# Mutating a nanobody against a thioredoxin-like ferredoxin

The target is the thioredoxin-like [2Fe-2S] ferredoxin from Eubacterium.

Target sequence: MKEIKICIGSACHVRGSYNVVEKFKDVVAARGLEDEVELVGSFCMDTCSDGVAVKYGDTIYNVKIDEVEAVLDEIMETN

Starting nanobody, numbered sequentially along the chain: QLQLVESGGGLVQAGGSLRLSCTASGFADYMGWFRQGPGKEREFVASIDVRLDLPYYADSVKGRFTISRDNAKNTLYLQMNSLKSEDTAVYYCAAGRGYMSPLEEDYDYWGKGTRVTVSS

In silico complex, binder last:
């Protein structure tokens, strides 16, 4: 089970964190990955200055809605 | 006025499981669980954003507790597994409007609490 943490703090709310979460949920469902991926919220990440902060393992991504699929692809290829 | 009613508390042996329920009388943007152990301040346990169905957990319960909702029943659940004596507390259901938060002061509506006792 891969845990993907999505920042929902105040700065990330301004950067559209709700839309990024919804997109992750849609892509996970479309690819049948519900048994492999868990999406959880987070409040203790880096600043969401140019996208929504998303963490997997030790890696932090700044994710815009059009980058969600590529980020998920990279995460699924890791371990 | 939003009313929150908890149930499901009780006595359980360490390593056991218990499920708490909280029924809300109206709309909230996020809901959560807090707890207050003997001689301790009330602390955050878990929260969930109602629209996104997105959970957030305190480190001390991650992997052992699962927060969830039944939208049709407007009911919040906390599934507590692998219980420890440190989990002994009064558990409070709480709700807020706006953006989900782990901070007690951002929850405007509170239940009366349900007692959980974990025996060793």

All structures and binding outcomes here are computed predictions, untested by experiment.

## 1. D53R

Binder D53, in CDR2, only grazes target K25. What does reversing its charge do?

Result: Predicted affinity falls. R53 holds no lasting target contact, although binder Y99 gains one with target V14. Repulsion from K25 may be responsible. The parent sequence is kept.

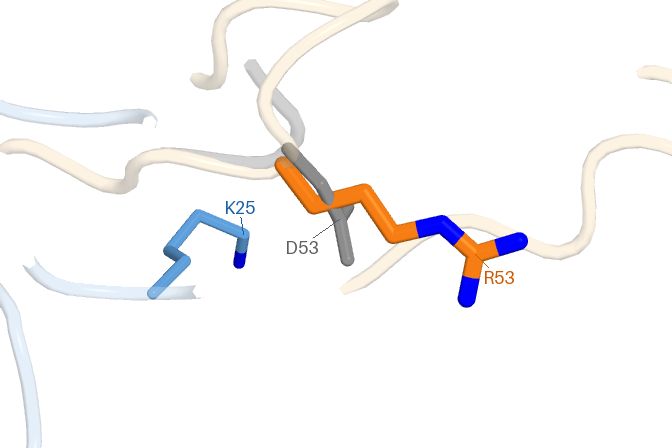
D53R near target K25, with the old side chain gray, the new one orange and target residues blue. The close-ups each come from a single predicted structure, whose polar contacts are dashed; a bond that most other predictions lack is treated as absent in the text.

## 2. L52Y

Binder L52 rests against target helix residues Y18, V21 and E22, and its backbone hydrogen-bonds to K25. How does tyrosine fare here?

Result: Predicted binding is far weaker, and the mutant cannot be placed reliably on the target. The long, polar-tipped ring may not fit against the helix. L52 stays.

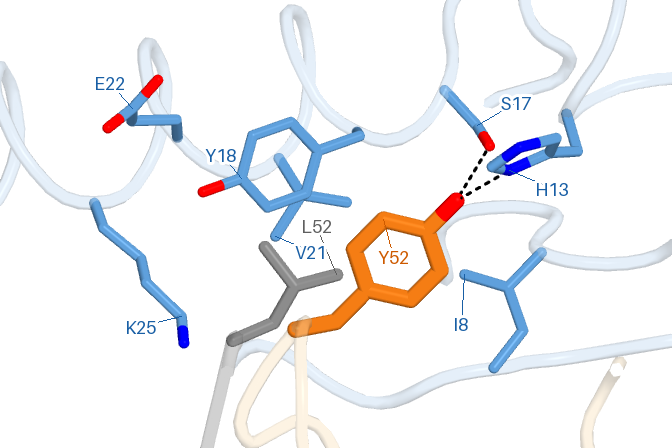
L52Y with target residues including Y18, V21, E22 and K25.

## 3. D49V and Y56Q

Binder D49 touches and hydrogen-bonds to target Y18, while binder Y56 lies against target S42 and F43. What happens when both change?

Result: Predicted affinity rises, and both mutations enter the parent sequence. V49 meets Y18 without the hydrogen bond, Q56 contacts target I8, G41 and F43, and binder M100 loses I8. Valine may suit the aromatic ring better than a charge does, but either mutation could account for the gain.

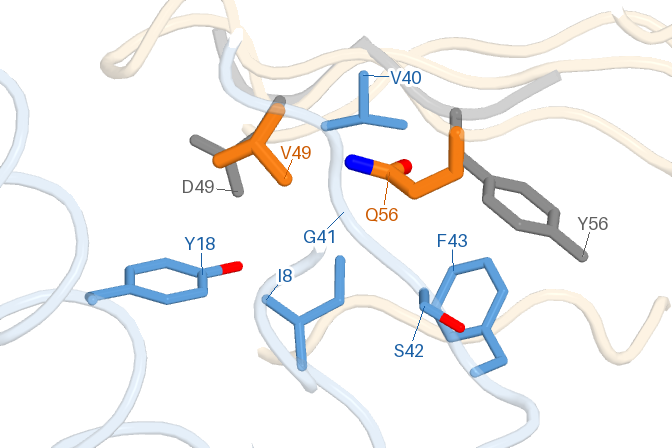
D49V and Y56Q with target I8, Y18 and V40 through F43.

## 4. M100T

Binder M100, in CDR3, now touches only target F43. What does the shorter threonine do?

Result: Predicted binding is stronger, so T100 is carried forward. It contacts target I8 and F43, and its backbone hydrogen-bonds to Y18. Binder P55 and Y99 gain contacts with target V40 and Y18, respectively. A compact side chain may help the loop settle.

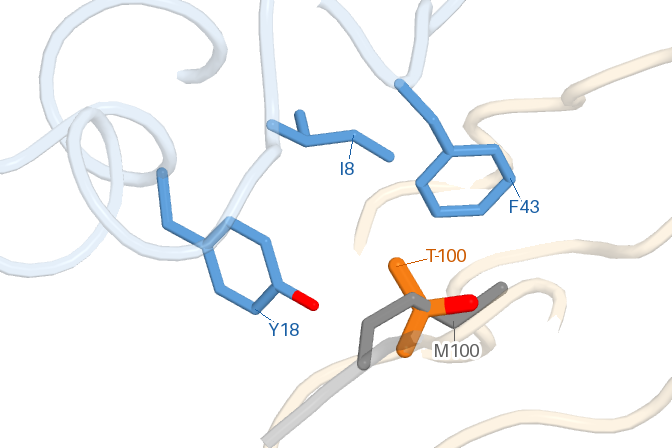
M100T with target I8, Y18 and F43.

## 5. L52F and S101G

Binder L52 sits against the target helix, and binder S101 brushes target F43. What follows from enlarging one and trimming the other?

Result: The mutant ranks lower and is dropped. F52 keeps leucine's contacts and also leans on target K25, and G101 still brushes F43, but binder T100 loses its hydrogen bond to target Y18. Either the ring's bulk or glycine's flexibility could be the cause.

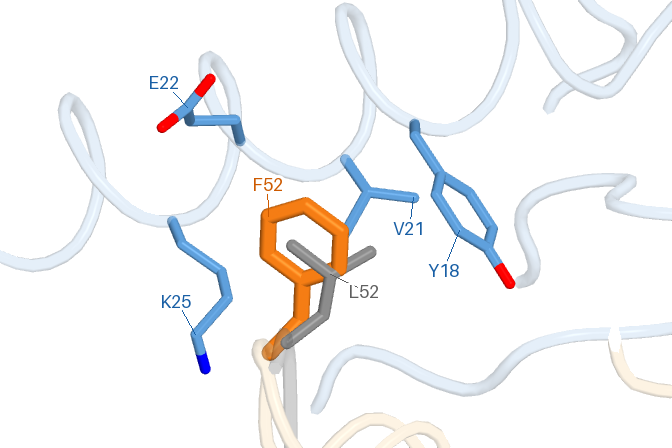
L52F with target Y18, V21, E22 and K25.

## 6. R97D and L103R

Neither R97 nor L103, in the binder's CDR3, has a persistent target contact. Does changing their charges matter?

Result: Predicted affinity is higher, and both mutations are retained. The new residues also stay off the target, yet binder Y99 now touches target I8 and hydrogen-bonds to its backbone and to S17. The effect is probably indirect, through loop shape, and cannot be assigned to either mutation alone.

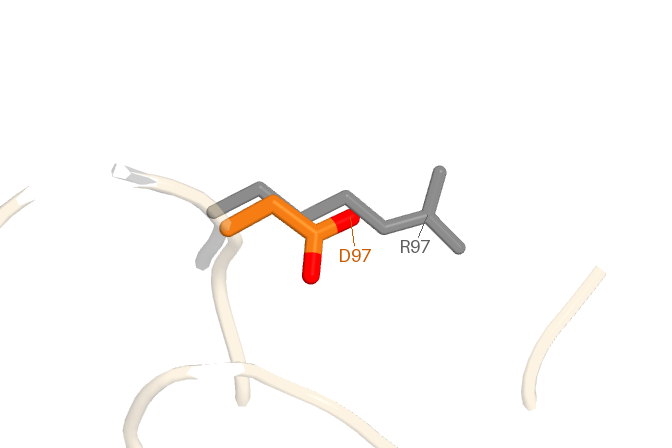
R97D, with no target residue close enough to draw.

## 7. L52V and Q56L

Binder L52 contacts target Y18, V21 and E22, and binder Q56 contacts target I8, G41 and F43. How do valine and leucine compare?

Result: Predicted affinity falls, so neither is kept. V52 preserves the helix contacts, while L56 trades I8 for target S42. Binder R51 and D53 gain hydrogen bonds to target N19 and K25, respectively, but binder Y99 loses I8 and S17, which may outweigh those gains.

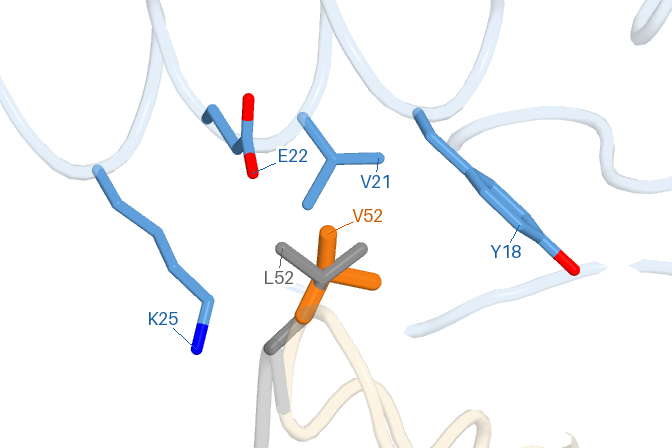
L52V with target Y18, V21, E22 and K25.

## 8. D53A

Binder D53 still skims target K25. What if its charge is simply removed?

Result: Predicted affinity is about unchanged, and the parent sequence keeps D53. Alanine skims K25 too, suggesting that the acid contributes little, even though arginine is unfavorable here.

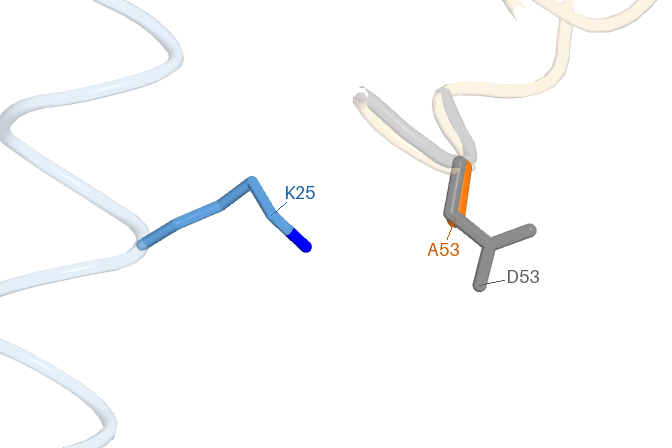
D53A beside target K25.

## 9. R51H and S101V

Binder R51 forms a salt bridge with target E22, and binder S101 lightly touches target F43. What do histidine and valine bring?

Result: The mutant ranks far lower and is discarded. H51 contacts target Y18 in place of the salt bridge. V101 meets target I8, Y18 and F43, while binder Y99 loses I8 and H13. Valine may crowd Y99 aside, and the missing bridge may add to the cost.

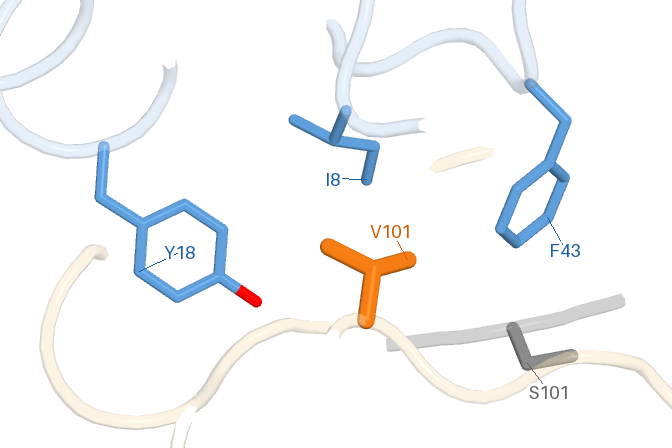
S101V with target I8, Y18 and F43, the old binder laid onto the new pose.

## 10. Q56Y and T100M

Binder Q56 and T100 both touch target I8 and F43. What happens on restoring the starting residues?

Result: Predicted binding is weaker, so Q56 and T100 stay. Y56 exchanges I8 for target S42, while M100 matches threonine's contacts, including the backbone hydrogen bond. Binder F44 loses target F43, and binder Y99 loses its bond to target S17. The larger side chains may disturb their neighbors.

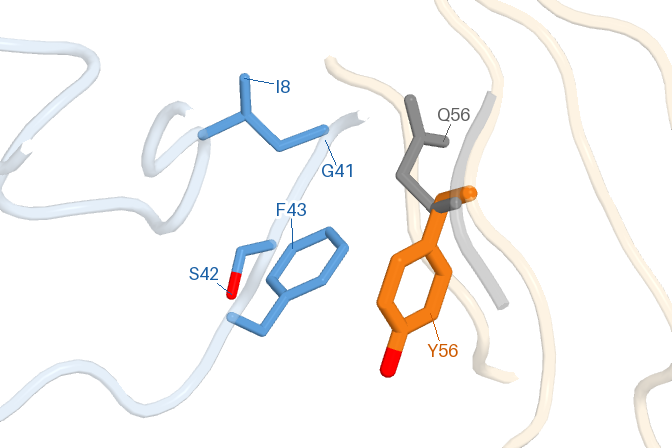
Q56Y with target I8, G41, S42 and F43.

## 11. S47V and S101I

Binder S47 and S101 each just reach target F43. How do branched, hydrophobic replacements fare?

Result: Predicted affinity falls sharply, and no trustworthy bound arrangement emerges. There may be too little room near F43, though there are no contacts to confirm it. Both serines remain.

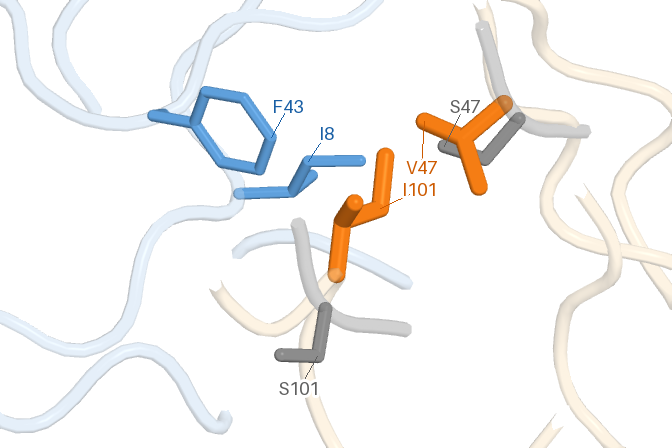
S47V and S101I with target I8 and F43.

## 12. T100F

Binder T100 touches target I8 and F43 and bonds to Y18 through its backbone. What does an aromatic ring do here?

Result: Predicted affinity is far lower, and T100 is kept. F100 still touches I8 and F43, but the backbone bond disappears, as do binder Y99's links to target I8 and S17. The ring probably displaces the loop.

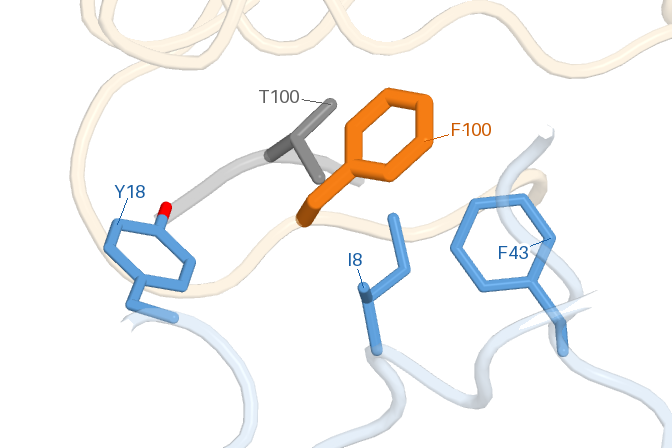
T100F with target I8, Y18 and F43.

## 13. S101L

Binder S101 has only a glancing contact with target F43. What does leucine do on its own?

Result: Predicted binding is much weaker, so serine stays. L101 reaches target I8, G9 and F43, while binder Y99 loses I8 and S17. As with valine, a larger residue here appears to compete with Y99 for I8.

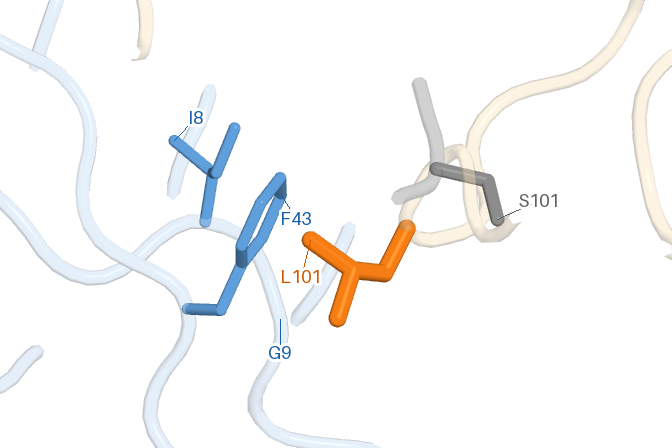
S101L with target I8, G9 and F43.

## 14. Q56Y and T100F

Binder Q56 and T100 share target I8 and F43. What if both become aromatic?

Result: The mutant ranks lower and is not adopted. Y56 shifts from I8 to target S42, binder L54 gains I8, and binder F44 loses F43. F100 keeps threonine's contacts, and binder Y99 keeps its own. That may explain why the penalty is milder than for T100F alone, and suggests that F100 need not displace the loop.

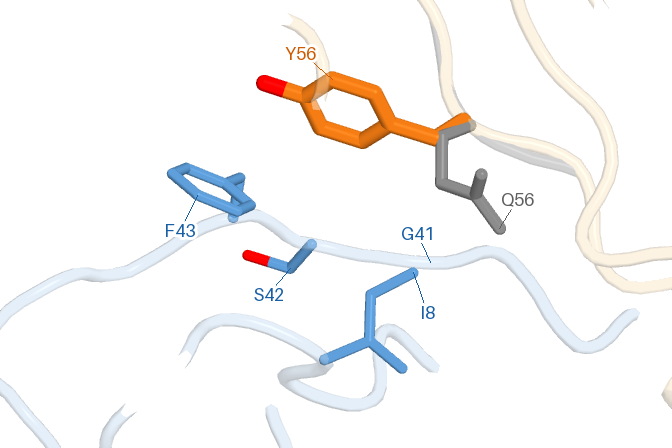
Q56Y beside target I8 and G41 through F43.

## 15. R51H and L52M

Binder R51 pairs with target E22, and binder L52 lies along the same helix. How do histidine and methionine compare?

Result: Predicted affinity is lower, and the parent sequence stands. M52 reproduces leucine's contacts, while H51 gives up E22 for target Y18. The lost salt bridge is a plausible cause, though R51H is not tested alone.

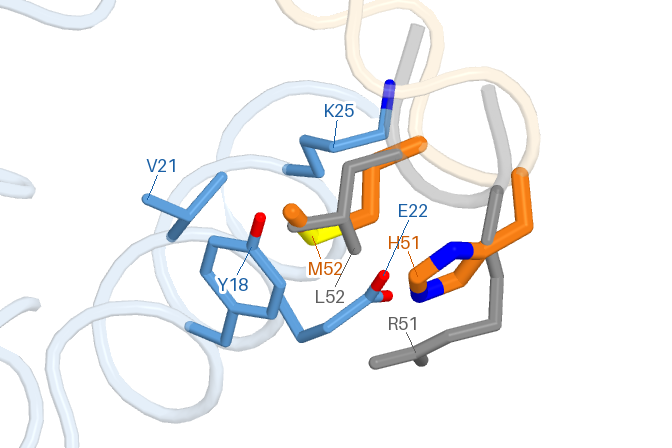
R51H and L52M with target Y18, V21, E22 and K25.

## 16. Q56Y and Y99D

Binder Q56 touches target I8, G41 and F43. Binder Y99 contacts target I8, H13 and Y18, with hydrogen bonds to S17 and the I8 backbone. What follows from replacing both?

Result: Predicted affinity falls steeply, and neither mutation is kept. Y56 retains glutamine's partners, but D99 disengages. Target Y18 and E22 lose their bonds to binder T100 and R51, and binder F44 leaves target F43. Removing the Y99 ring may loosen the wider interface, although Q56Y could contribute.

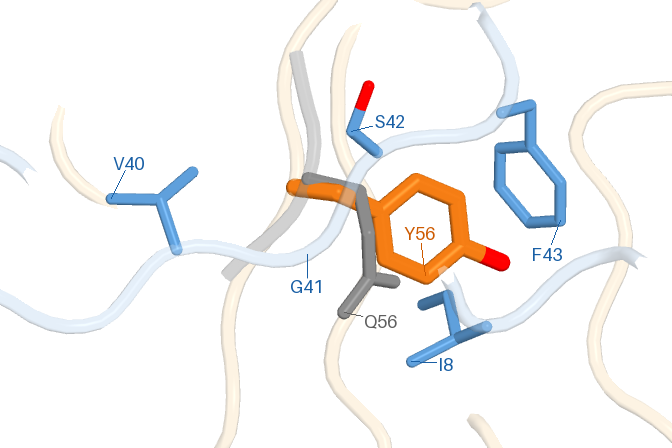
Q56Y with target I8 and V40 through F43.

## 17. Y99R

Binder Y99 spans target I8, H13, S17 and Y18. How does arginine, also a hydrogen-bond donor, fare?

Result: Predicted binding is far weaker, and Y99 stays. R99 finds no stable partner, and binder T100 loses its bond to target Y18. A flexible, charged chain apparently cannot replace tyrosine's ring and hydroxyl.

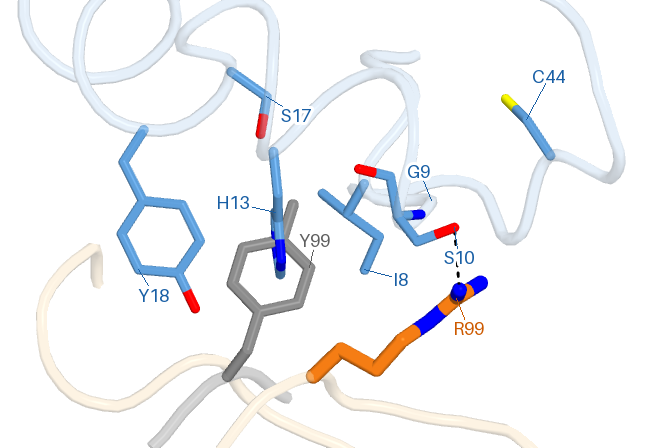
Y99R with target residues including I8, H13, S17 and Y18.

## The best design and what the target favors

Mutant 6 is the best overall, carrying D49V, Y56Q, R97D, M100T and L103R. It ranks far higher than the start, with a confidently predicted interface.

Final sequence: QLQLVESGGGLVQAGGSLRLSCTASGFADYMGWFRQGPGKEREFVASIVVRLDLPQYADSVKGRFTISRDNAKNTLYLQMNSLKSEDTAVYYCAAGDGYTSPREEDYDYWGKGTRVTVSS

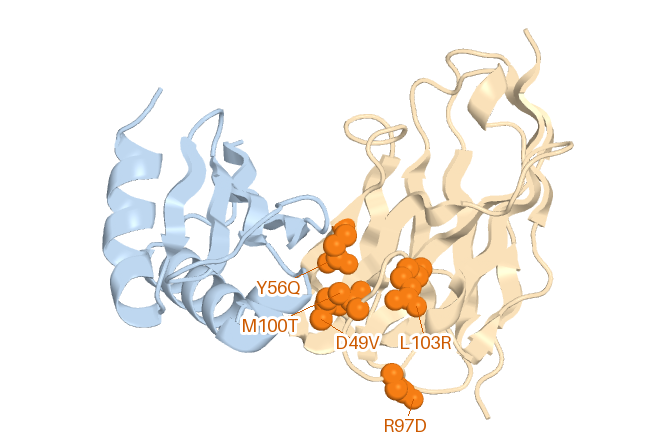
The final complex, with the target pale blue, the binder pale orange and side chains that differ from the start as orange spheres.

In the binder's CDR3, the predictions favor tyrosine at 99, hydrogen-bonded to target S17 and the I8 backbone, followed by compact T100 and small S101. Binder D97 and R103 are favored as a pair without contacting the target.

Against the target helix, they favor binder R51 for its salt bridge to E22 and a medium-sized hydrophobic leucine at 52. Binder V49 and Q56, favored together, cover target Y18 and the patch around I8 and F43. Binder L54 and P55, never mutated, line the target strand, with a backbone hydrogen bond from P55 to target G41.

The predictions argue against charged residues at binder position 99, bulk at 100 or 101, aromatic rings at 52 and arginine at 53. Added contacts do not raise predicted affinity when they come at the expense of those made by Y99.